# Designing a minibinder against a Cytophagales nucleotidyltransferase

The target was a nucleotidyltransferase from Cytophagales.

Target sequence: MAYDDPNHNVFEIFKRNAVEYMVVGGFAVSYYGDYRKSKTASGHELDKPDLDFWYNPSYENYYRLLNALQELGRDVTRYRDDPAPSPKKSVFKYEFDDYTLDVLPIIKASLKFWEAYTRRKVIEQNGIEIPFISLDDLIQDKQAMGRQKDLADIENLKRNNPPQVS

Starting binder sequence: SDEEIARLALKMLESPEEIKKNISEMIRLAEGEGGAYAAQVTDLKNVKKLLKHFPDDEDVMEYARSTLRNVLKRVRERALGIGQ

Predicted structure:
């Protein structure tokens, strides 16, 4: 997935440290739809993925997140030493060899983290659990973002995931 | 001792005032158990630091209460011989 070494896999590290989070953004769009793979059929399927994680901005989870980032090899000392951290405003952005990682306390949709978390879709790949934002919440976030790219994502998501008739 | 730790954690869960009053003693007791509460001590120290700056913040109090429940869980695990 992001990379194959389970000891350095970002999803395994976040799970191992009990971080409460969901995958959002383009990686979630790719999971629910194929439009990105269709656009890269010209031989660019190995693009470096951009990972966007929405995390629960509680203090408890914030320190769990710092533990995960440290295990990923990042120096988190200044965050641990901060006497007055503000998790609800803390954004983490990192570039790794195989992916980029944005860890965000908030998304554009007017959703509460815990409510969205109860709706999350957990997928297992090679024994590694990946918690995706639900399709409906992803669409809501893309609607709130409102760029032309986001509107195109919504159209593809709806096409690939038609509503059930009942 | 584990019994003292459990009694203090239960007392601290009664109110925010008991949390503020007793956080330092809880850390001392937990550190006195030879590393058995190392993860909980880390969280307790974070709580103490946050309380210095945010003594009435409900998010900090929720973190404190969650940490104390984890202390009690650890006491129970040790009493049952799990994760010694």
């Amino acid at each position: 997935m992001a990379y194959d070494d389970p000891n350095h896999n970002v999803f395994e590290i976040f799970k191992r440290n009990a971080v409460e989070y969901m995958v959002v953004g383009g990686f979630a769009v790719s999971y629910y739809g194929d439009y990105r793979k269709s656009k890269t059929a010209s031989g660019h399927e190995l693009d470096k993925p951009d990972l966007d994680f929405w995390y629960n901005p509680s203090y408890e989870n914030y320190y769990r997140l710092l533990n995960a980032l440290q295990e990923l090899g990042r120096d988190v000392t200044r965050y641990r030493d901060d006497p007055a951290p503000s998790p609800k405003k803390s954004v983490f952005k990192y570039e790794f060899d195989d992916y980029t990682l944005d860890v965000l306390p908030i998304i554009k949709a007017s959703l509460k983290f815990w409510e969205a978390y109860t709706r999350r879709k957990v997928i297992e790949q090679n024994g590694i659990e990946i918690p995706f934002i639900s399709l409906d919440d992803l669409i809501q976030d893309k609607q709130a973002m409102g760029r032309q790219k986001d509107l195109a994502d919504i159209e593809n998501l709806k096409r690939n995931n038609p509503p059930q008739v009942s | 001792s584990d019994e003292e730790i459990a009694r203090l954690a239960l007392k601290m869960l009664e109110s925010p005032e008991e949390i503020k009053k007793n956080i330092s003693e809880m850390i001392r007791l937990a550190e006195g158990e030879g590393g058995a509460y190392a993860a909980q001590v880390t969280d307790l120290k974070n709580v103490k630091k946050l309380l210095k700056h945010f003594p009435d913040d409900e998010d900090v109090m929720e973190y404190a209460r969650s940490t104390l429940r984890n202390v009690l869980k650890r006491v129970r695990e040790r009493a049952l011989g799990i994760g010694q």

All structures here were computed, and every effect on binding was predicted from those modelled interfaces rather than measured.

## Binder helices 3 and 4

Trial 1 changed the binder's lysine 49 to alanine, which was predicted to diminish binding. From helix 3, Lys49 had hydrogen-bonded to the backbone of the target's Arg80 and Asp82 and rested against its Pro83. Alanine only grazed that proline. Backbone carbonyls and acidic residues offer a good setting for a long, positively charged side chain, and a methyl group probably could not substitute. The starting design remained the parent, the best design so far.

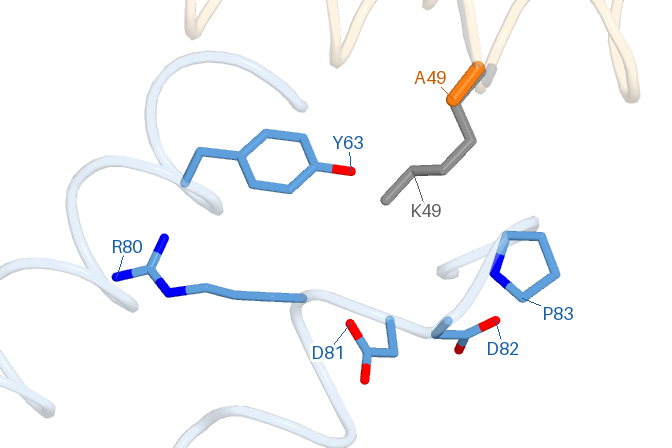
Lysine 49 to alanine near target Arg80, Asp82 and Pro83, with the old side chain in gray, the new one in orange and target residues in blue. Throughout, dashed lines are the polar contacts of just the one model drawn; the text goes by what most predictions agree on, which may be fewer bonds.

In trial 2, histidine 53 to tryptophan was computed to be strongly unfavorable. His53, also on binder helix 3, had lain against the target's Pro83 and Ala84. The variant could not be placed on the target with confidence, so its contacts were unknown. The larger indole ring may have needed more room than this loop allowed.

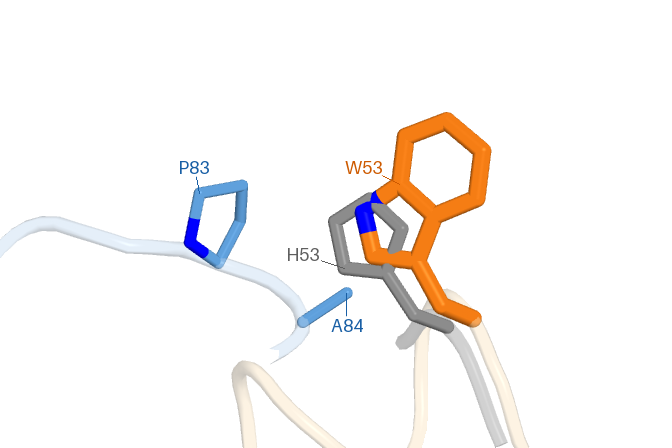
Histidine 53 to tryptophan, with target Pro83 and Ala84.

Trial 3, tyrosine 63 to histidine on binder helix 4, scored far below the parent. The binder's Tyr63 had packed against the target's Tyr59, Glu60 and Tyr63, and with histidine no reliable complex emerged. A smaller, more polar ring presumably made a poor cover for this largely aromatic patch.

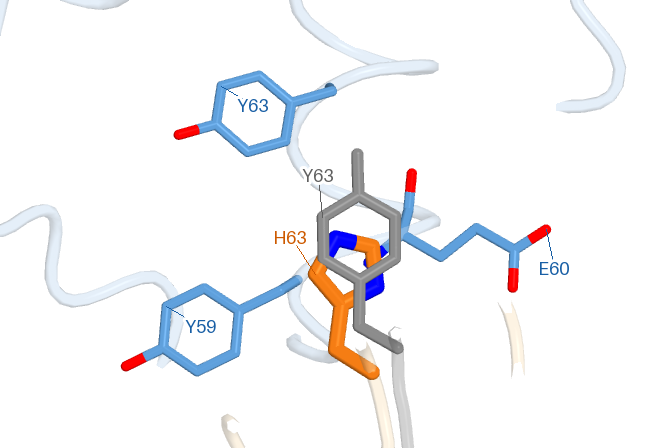
Binder tyrosine 63 to histidine, with the target's Tyr59, Glu60 and Tyr63.

With lysine 49 to arginine in trial 4, predicted binding was essentially unchanged. Arginine still lay against the target's Pro83 but lacked the backbone hydrogen bonds to Arg80 and Asp82, and the binder's His53 lost contact with target Ala84. Those hydrogen bonds therefore seemed dispensable when length and positive charge were preserved. The parent kept its lysine.

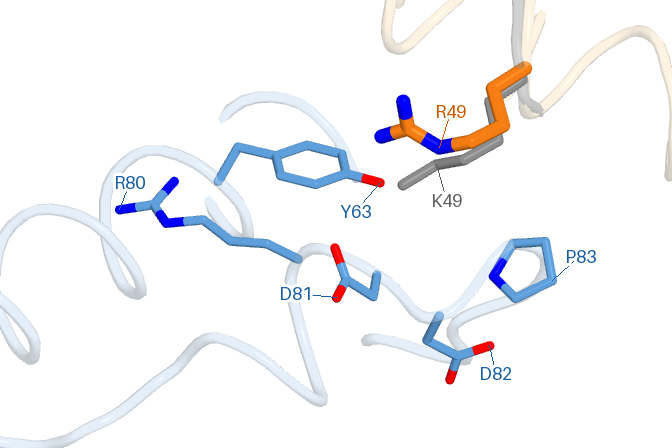
Lysine 49 to arginine, with target Arg80, Asp82 and Pro83.

Trial 5 took asparagine 46 to tyrosine and was predicted to diminish binding sharply. Asn46, on binder helix 3, had packed against the target's Tyr63, whereas the variant had no dependable binding arrangement. An aromatic partner can suit a tyrosine, but a space that held asparagine was perhaps too tight for a ring.

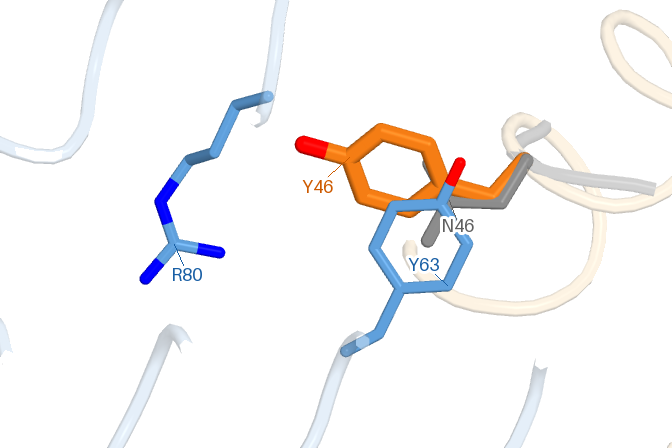
Asparagine 46 to tyrosine, overlaid on the parent's pose, with target Tyr63 and Arg80.

## Around the binder's connecting loop

In trial 6, histidine 53 to valine was predicted to boost binding. Histidine had touched both Pro83 and Ala84 of the target, while valine settled on Pro83. Elsewhere, the binder's Lys49 stopped packing on that proline, and its Asp43 came near the like-charged target Glu60. These shifts did not explain a gain. Alongside the tryptophan result, the outcome suggested that a compact, nonpolar side chain suited the proline surface. The Val53 design became the parent.

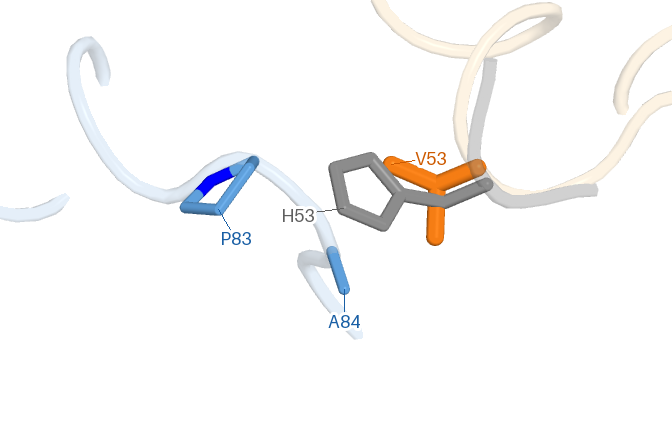
Histidine 53 to valine, with target Pro83 and Ala84.

The predicted effect of trial 7, aspartate 59 to lysine, was strongly negative. Asp59, on binder helix 4, had packed on the target's Tyr59 and formed a salt bridge with its Lys88. The variant's position on the target was too uncertain to interpret. Reversing the charge would turn an attraction to Lys88 into a repulsion, a likely cause of the loss.

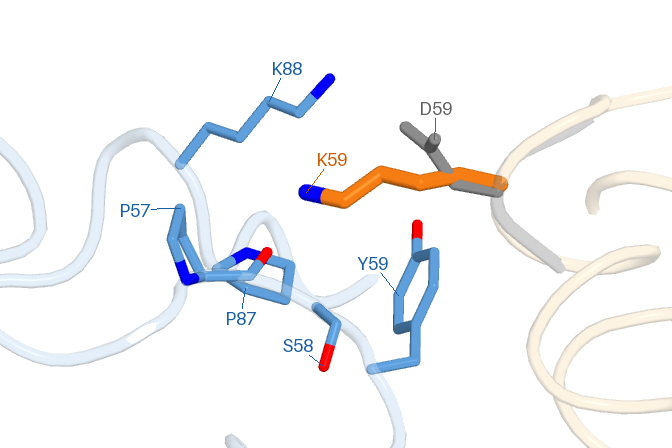
Aspartate 59 to lysine, overlaid on the parent's pose, with target Tyr59, Pro87 and Lys88.

Predicted binding was improved in trial 8 by phenylalanine 54 to arginine, in the loop joining binder helices 3 and 4. Phenylalanine had simply rested on the target's Ala84. Arginine kept that contact and added hydrogen bonds to the target's Tyr59 and Ser86 and to the backbone of Ala84 and Pro85. The binder's Asn70 also gained a hydrogen bond to target Glu60. A flexible donor apparently made use of polar groups that a phenyl ring could not engage. Arg54 joined Val53 in the new parent.

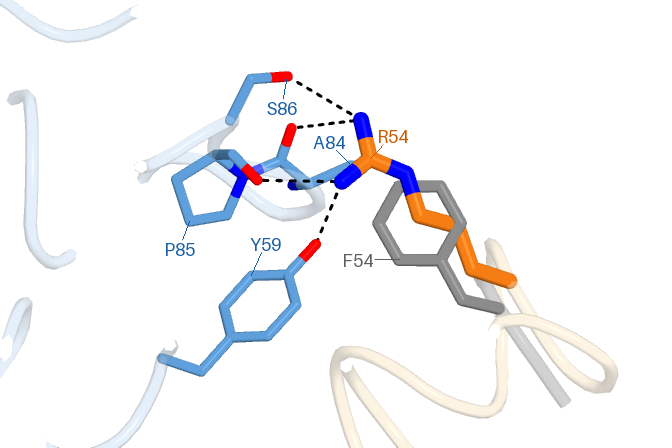
Phenylalanine 54 to arginine, with target Tyr59, Ala84, Pro85 and Ser86.

## Along binder helix 4

Trial 9, asparagine 70 to serine, scored about level with the parent. The shorter serine gave up the hydrogen bond to the target's Glu60 and found no lasting replacement. That bond evidently added little, perhaps because water can satisfy an exposed glutamate about as well. Asn70 stayed.

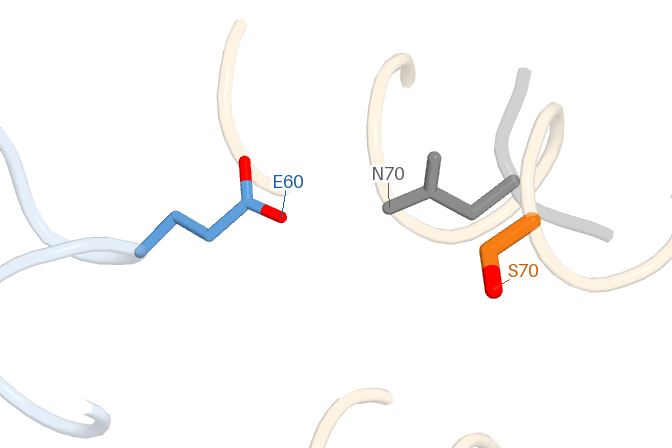
Asparagine 70 to serine, with target Glu60.

Changing glutamate 62 to glutamine in trial 10 was computed to be neutral. Neither side chain made steady contact with the target, although the position lay on a helix that did. Removing this negative charge seemed to matter little, and the substitution was not carried forward.

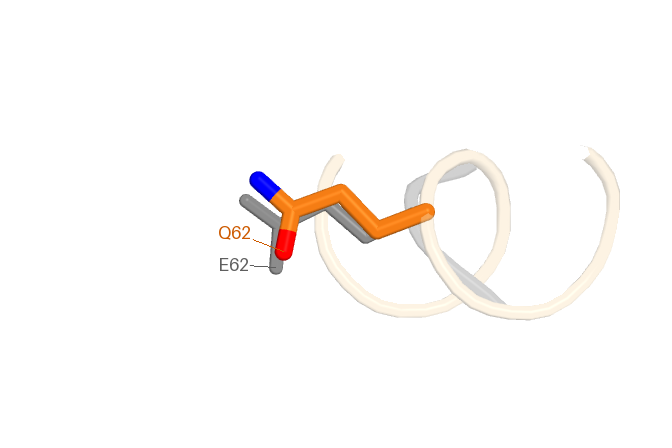
Glutamate 62 to glutamine, with no target residue near enough to be drawn.

In trial 11, the binder's tyrosine 63 to phenylalanine left predicted binding about the same. Phenylalanine packed against the target's Tyr59, Glu60 and Tyr63 just as tyrosine had. Read together with the histidine variant, this suggested that the six-membered hydrophobic ring did the work and the hydroxyl was optional. The parent retained tyrosine.

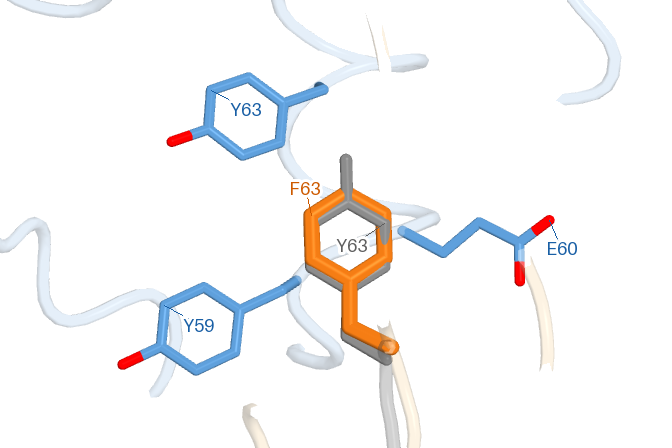
Binder tyrosine 63 to phenylalanine, with the target's Tyr59, Glu60 and Tyr63.

## Binder helices 3 and 1

Trial 12, asparagine 46 to phenylalanine, was computed to be highly unfavorable. Like asparagine, the ring packed on the target's Tyr63. However, the binder's Lys49 lost its hydrogen bond to the backbone of target Asp82, and the binder's Leu50 came away from target Pro85. Both aromatic residues tried here had fared badly, suggesting that extra bulk disturbed the seating of helix 3.

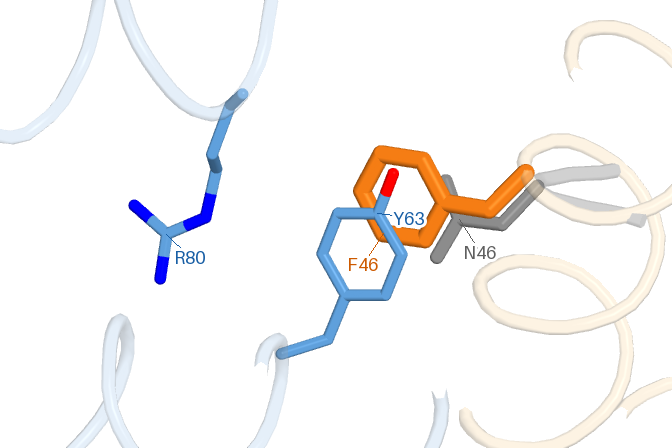
Asparagine 46 to phenylalanine, with target Tyr63 and Arg80.

Aspartate 2 to serine, in trial 13, had no clear predicted effect. This position on binder helix 1 had no steady target contact with either residue. The binder's Asp43 was no longer close to the target's Glu60, but the absence of that like-charge pairing brought no evident benefit. The parent was kept.

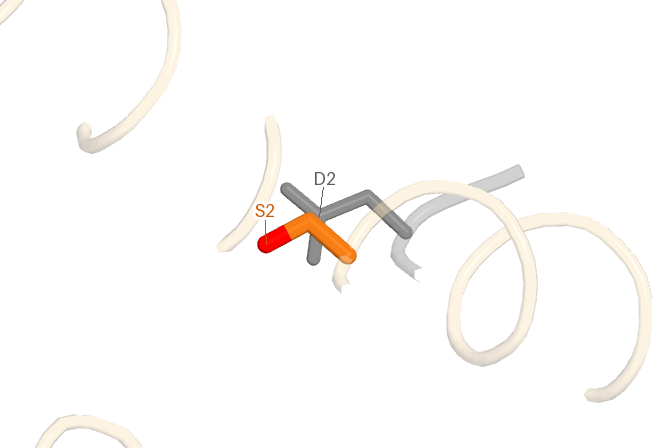
Aspartate 2 to serine, with no target residue within drawing range.

In trial 14, predicted binding was greatly reduced by leucine 50 to methionine. Leu50, on binder helix 3, had packed against the target's Tyr59 and Pro85. Methionine touched both and also reached target Tyr63, while the binder's Lys49 lost its hydrogen bond to the target's Asp82 backbone. The contacts did not fully account for so large a loss. Branched leucine may have fitted more snugly than the longer, more flexible methionine, so that touching more of the target was no advantage.

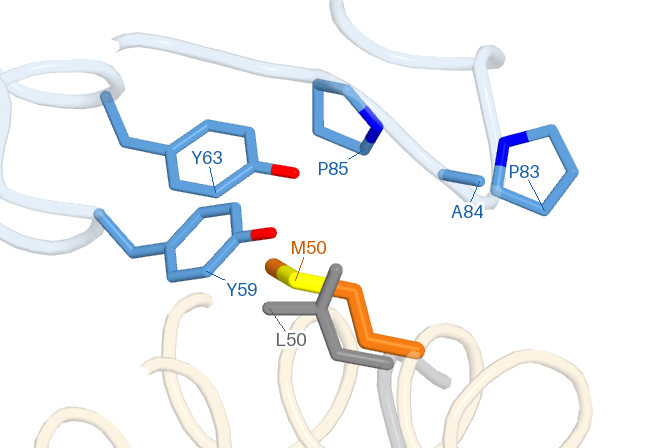
Leucine 50 to methionine, with target Tyr59, Tyr63 and Pro85.

Trial 15 changed lysine 49 to tryptophan and scored far below the parent. Tryptophan packed on the target's Pro83 and hydrogen-bonded to its backbone, in place of lysine's bonds to the backbone of Arg80 and Asp82. Arginine had done without those bonds at little cost, so the lost charge and the rigid bulk of the indole were likelier explanations.

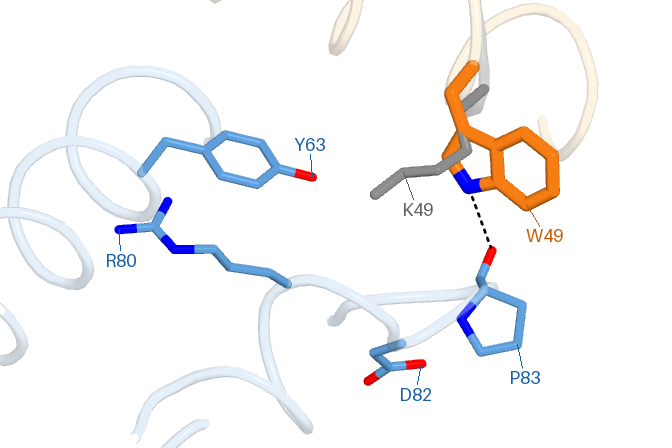
Lysine 49 to tryptophan, with target Arg80, Asp82 and Pro83.

## The connecting loop and neighboring helix 3

With aspartate 57 to glutamate in trial 16, predicted binding held roughly steady. In the binder's loop, Asp57 had only brushed the target's Tyr59, whereas the longer glutamate packed against it and formed a hydrogen bond. Meanwhile, the binder's Arg54 lost its hydrogen bond to target Ser86. Gain and loss may have offset each other, and Asp57 was retained.

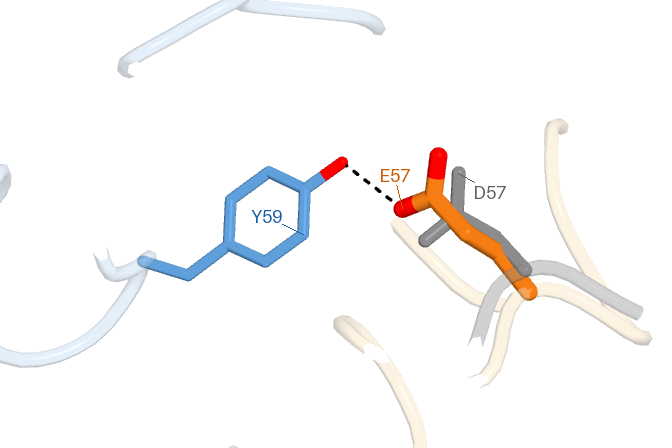
Aspartate 57 to glutamate, with target Tyr59.

The predicted effect of trial 17, lysine 49 to isoleucine, was negative. Isoleucine kept the packing on the target's Pro83 but made no hydrogen bonds to its Arg80 or Asp82. Arginine had shown the same contact without a penalty. The comparison pointed to positive charge and reach as the useful features, since every uncharged replacement had scored below lysine.

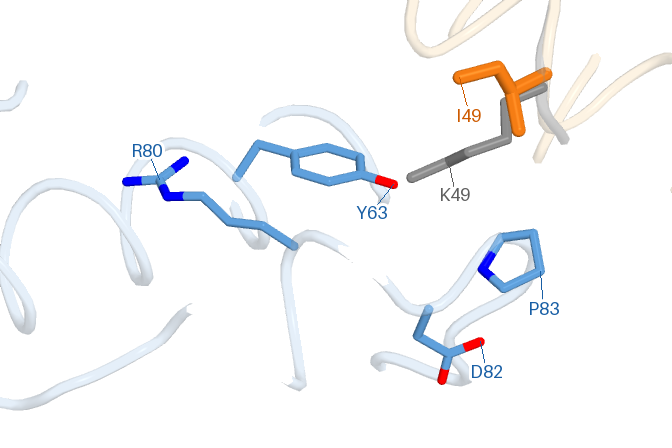
Lysine 49 to isoleucine, with target Arg80, Asp82 and Pro83.

Trial 18, arginine 54 to lysine, scored on a par with the parent. Lysine kept the hydrogen bonds to the target's Tyr59 and Pro85 backbone, but not the bond to Ser86 or the contacts with Ala84. The binder's Asp43 also moved away from target Glu60. A long, positively charged donor seemed sufficient here, even without arginine's full network. Arg54 remained in place.

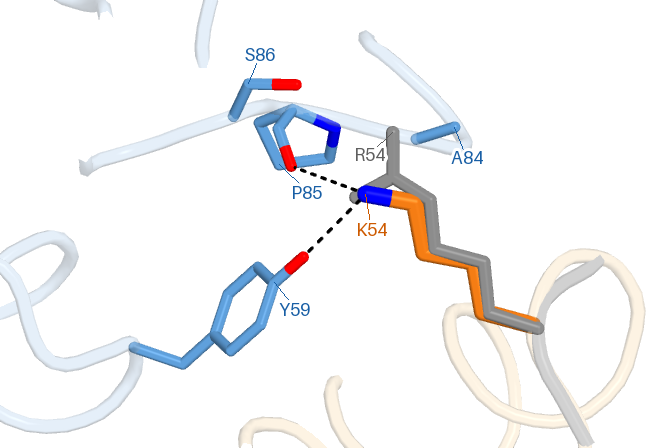
Arginine 54 to lysine, with target Tyr59, Ala84, Pro85 and Ser86.

## The complete interface

The best design overall came from trial 8 and carried two substitutions, histidine 53 to valine and phenylalanine 54 to arginine. It scored far above the starting design in predicted binding, and its interface was modelled with confidence. In that final model, the binder's Val53 touched both Pro83 and Ala84 of the target, and its Lys49 again packed on Pro83, so the losses of these contacts in trial 6 had not persisted.

Final binder sequence: SDEEIARLALKMLESPEEIKKNISEMIRLAEGEGGAYAAQVTDLKNVKKLLKVRPDDEDVMEYARSTLRNVLKRVRERALGIGQ

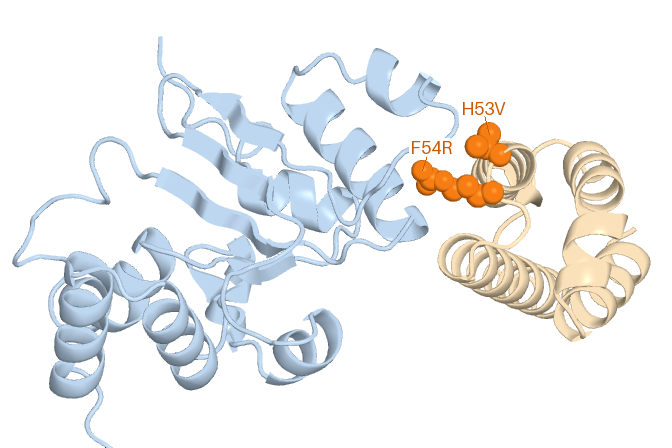
The final complex, with the target in pale blue, the binder in pale orange and the substituted side chains, Val53 and Arg54, as orange spheres.

## What this target wants from a binder

The predictions favored a binder that covered the target's helical patch of Tyr59, Glu60 and Tyr63 while also engaging the stretch from Arg80 to Lys88. Against the patch, they favored tyrosine or phenylalanine at binder position 63, leucine at 50 and a small residue such as asparagine at 46. Binder Val60 and Ser66 also contacted target Tyr59 and Glu60, respectively, but were never varied.

Along the target's loop, the predictions favored compact, nonpolar valine at binder position 53, lysine or arginine at both 49 and 54, and an acidic residue at 59 opposite target Lys88. The substitutions tried at binder positions 2, 57, 62 and 70 made little computed difference.

The changes to avoid, by these predictions, were aromatic rings at binder position 46, uncharged residues at 49, methionine at 50, tryptophan at 53, a positive charge at 59 and histidine at 63. Side chains of suitable size and charge appeared to matter more than simply adding contacts.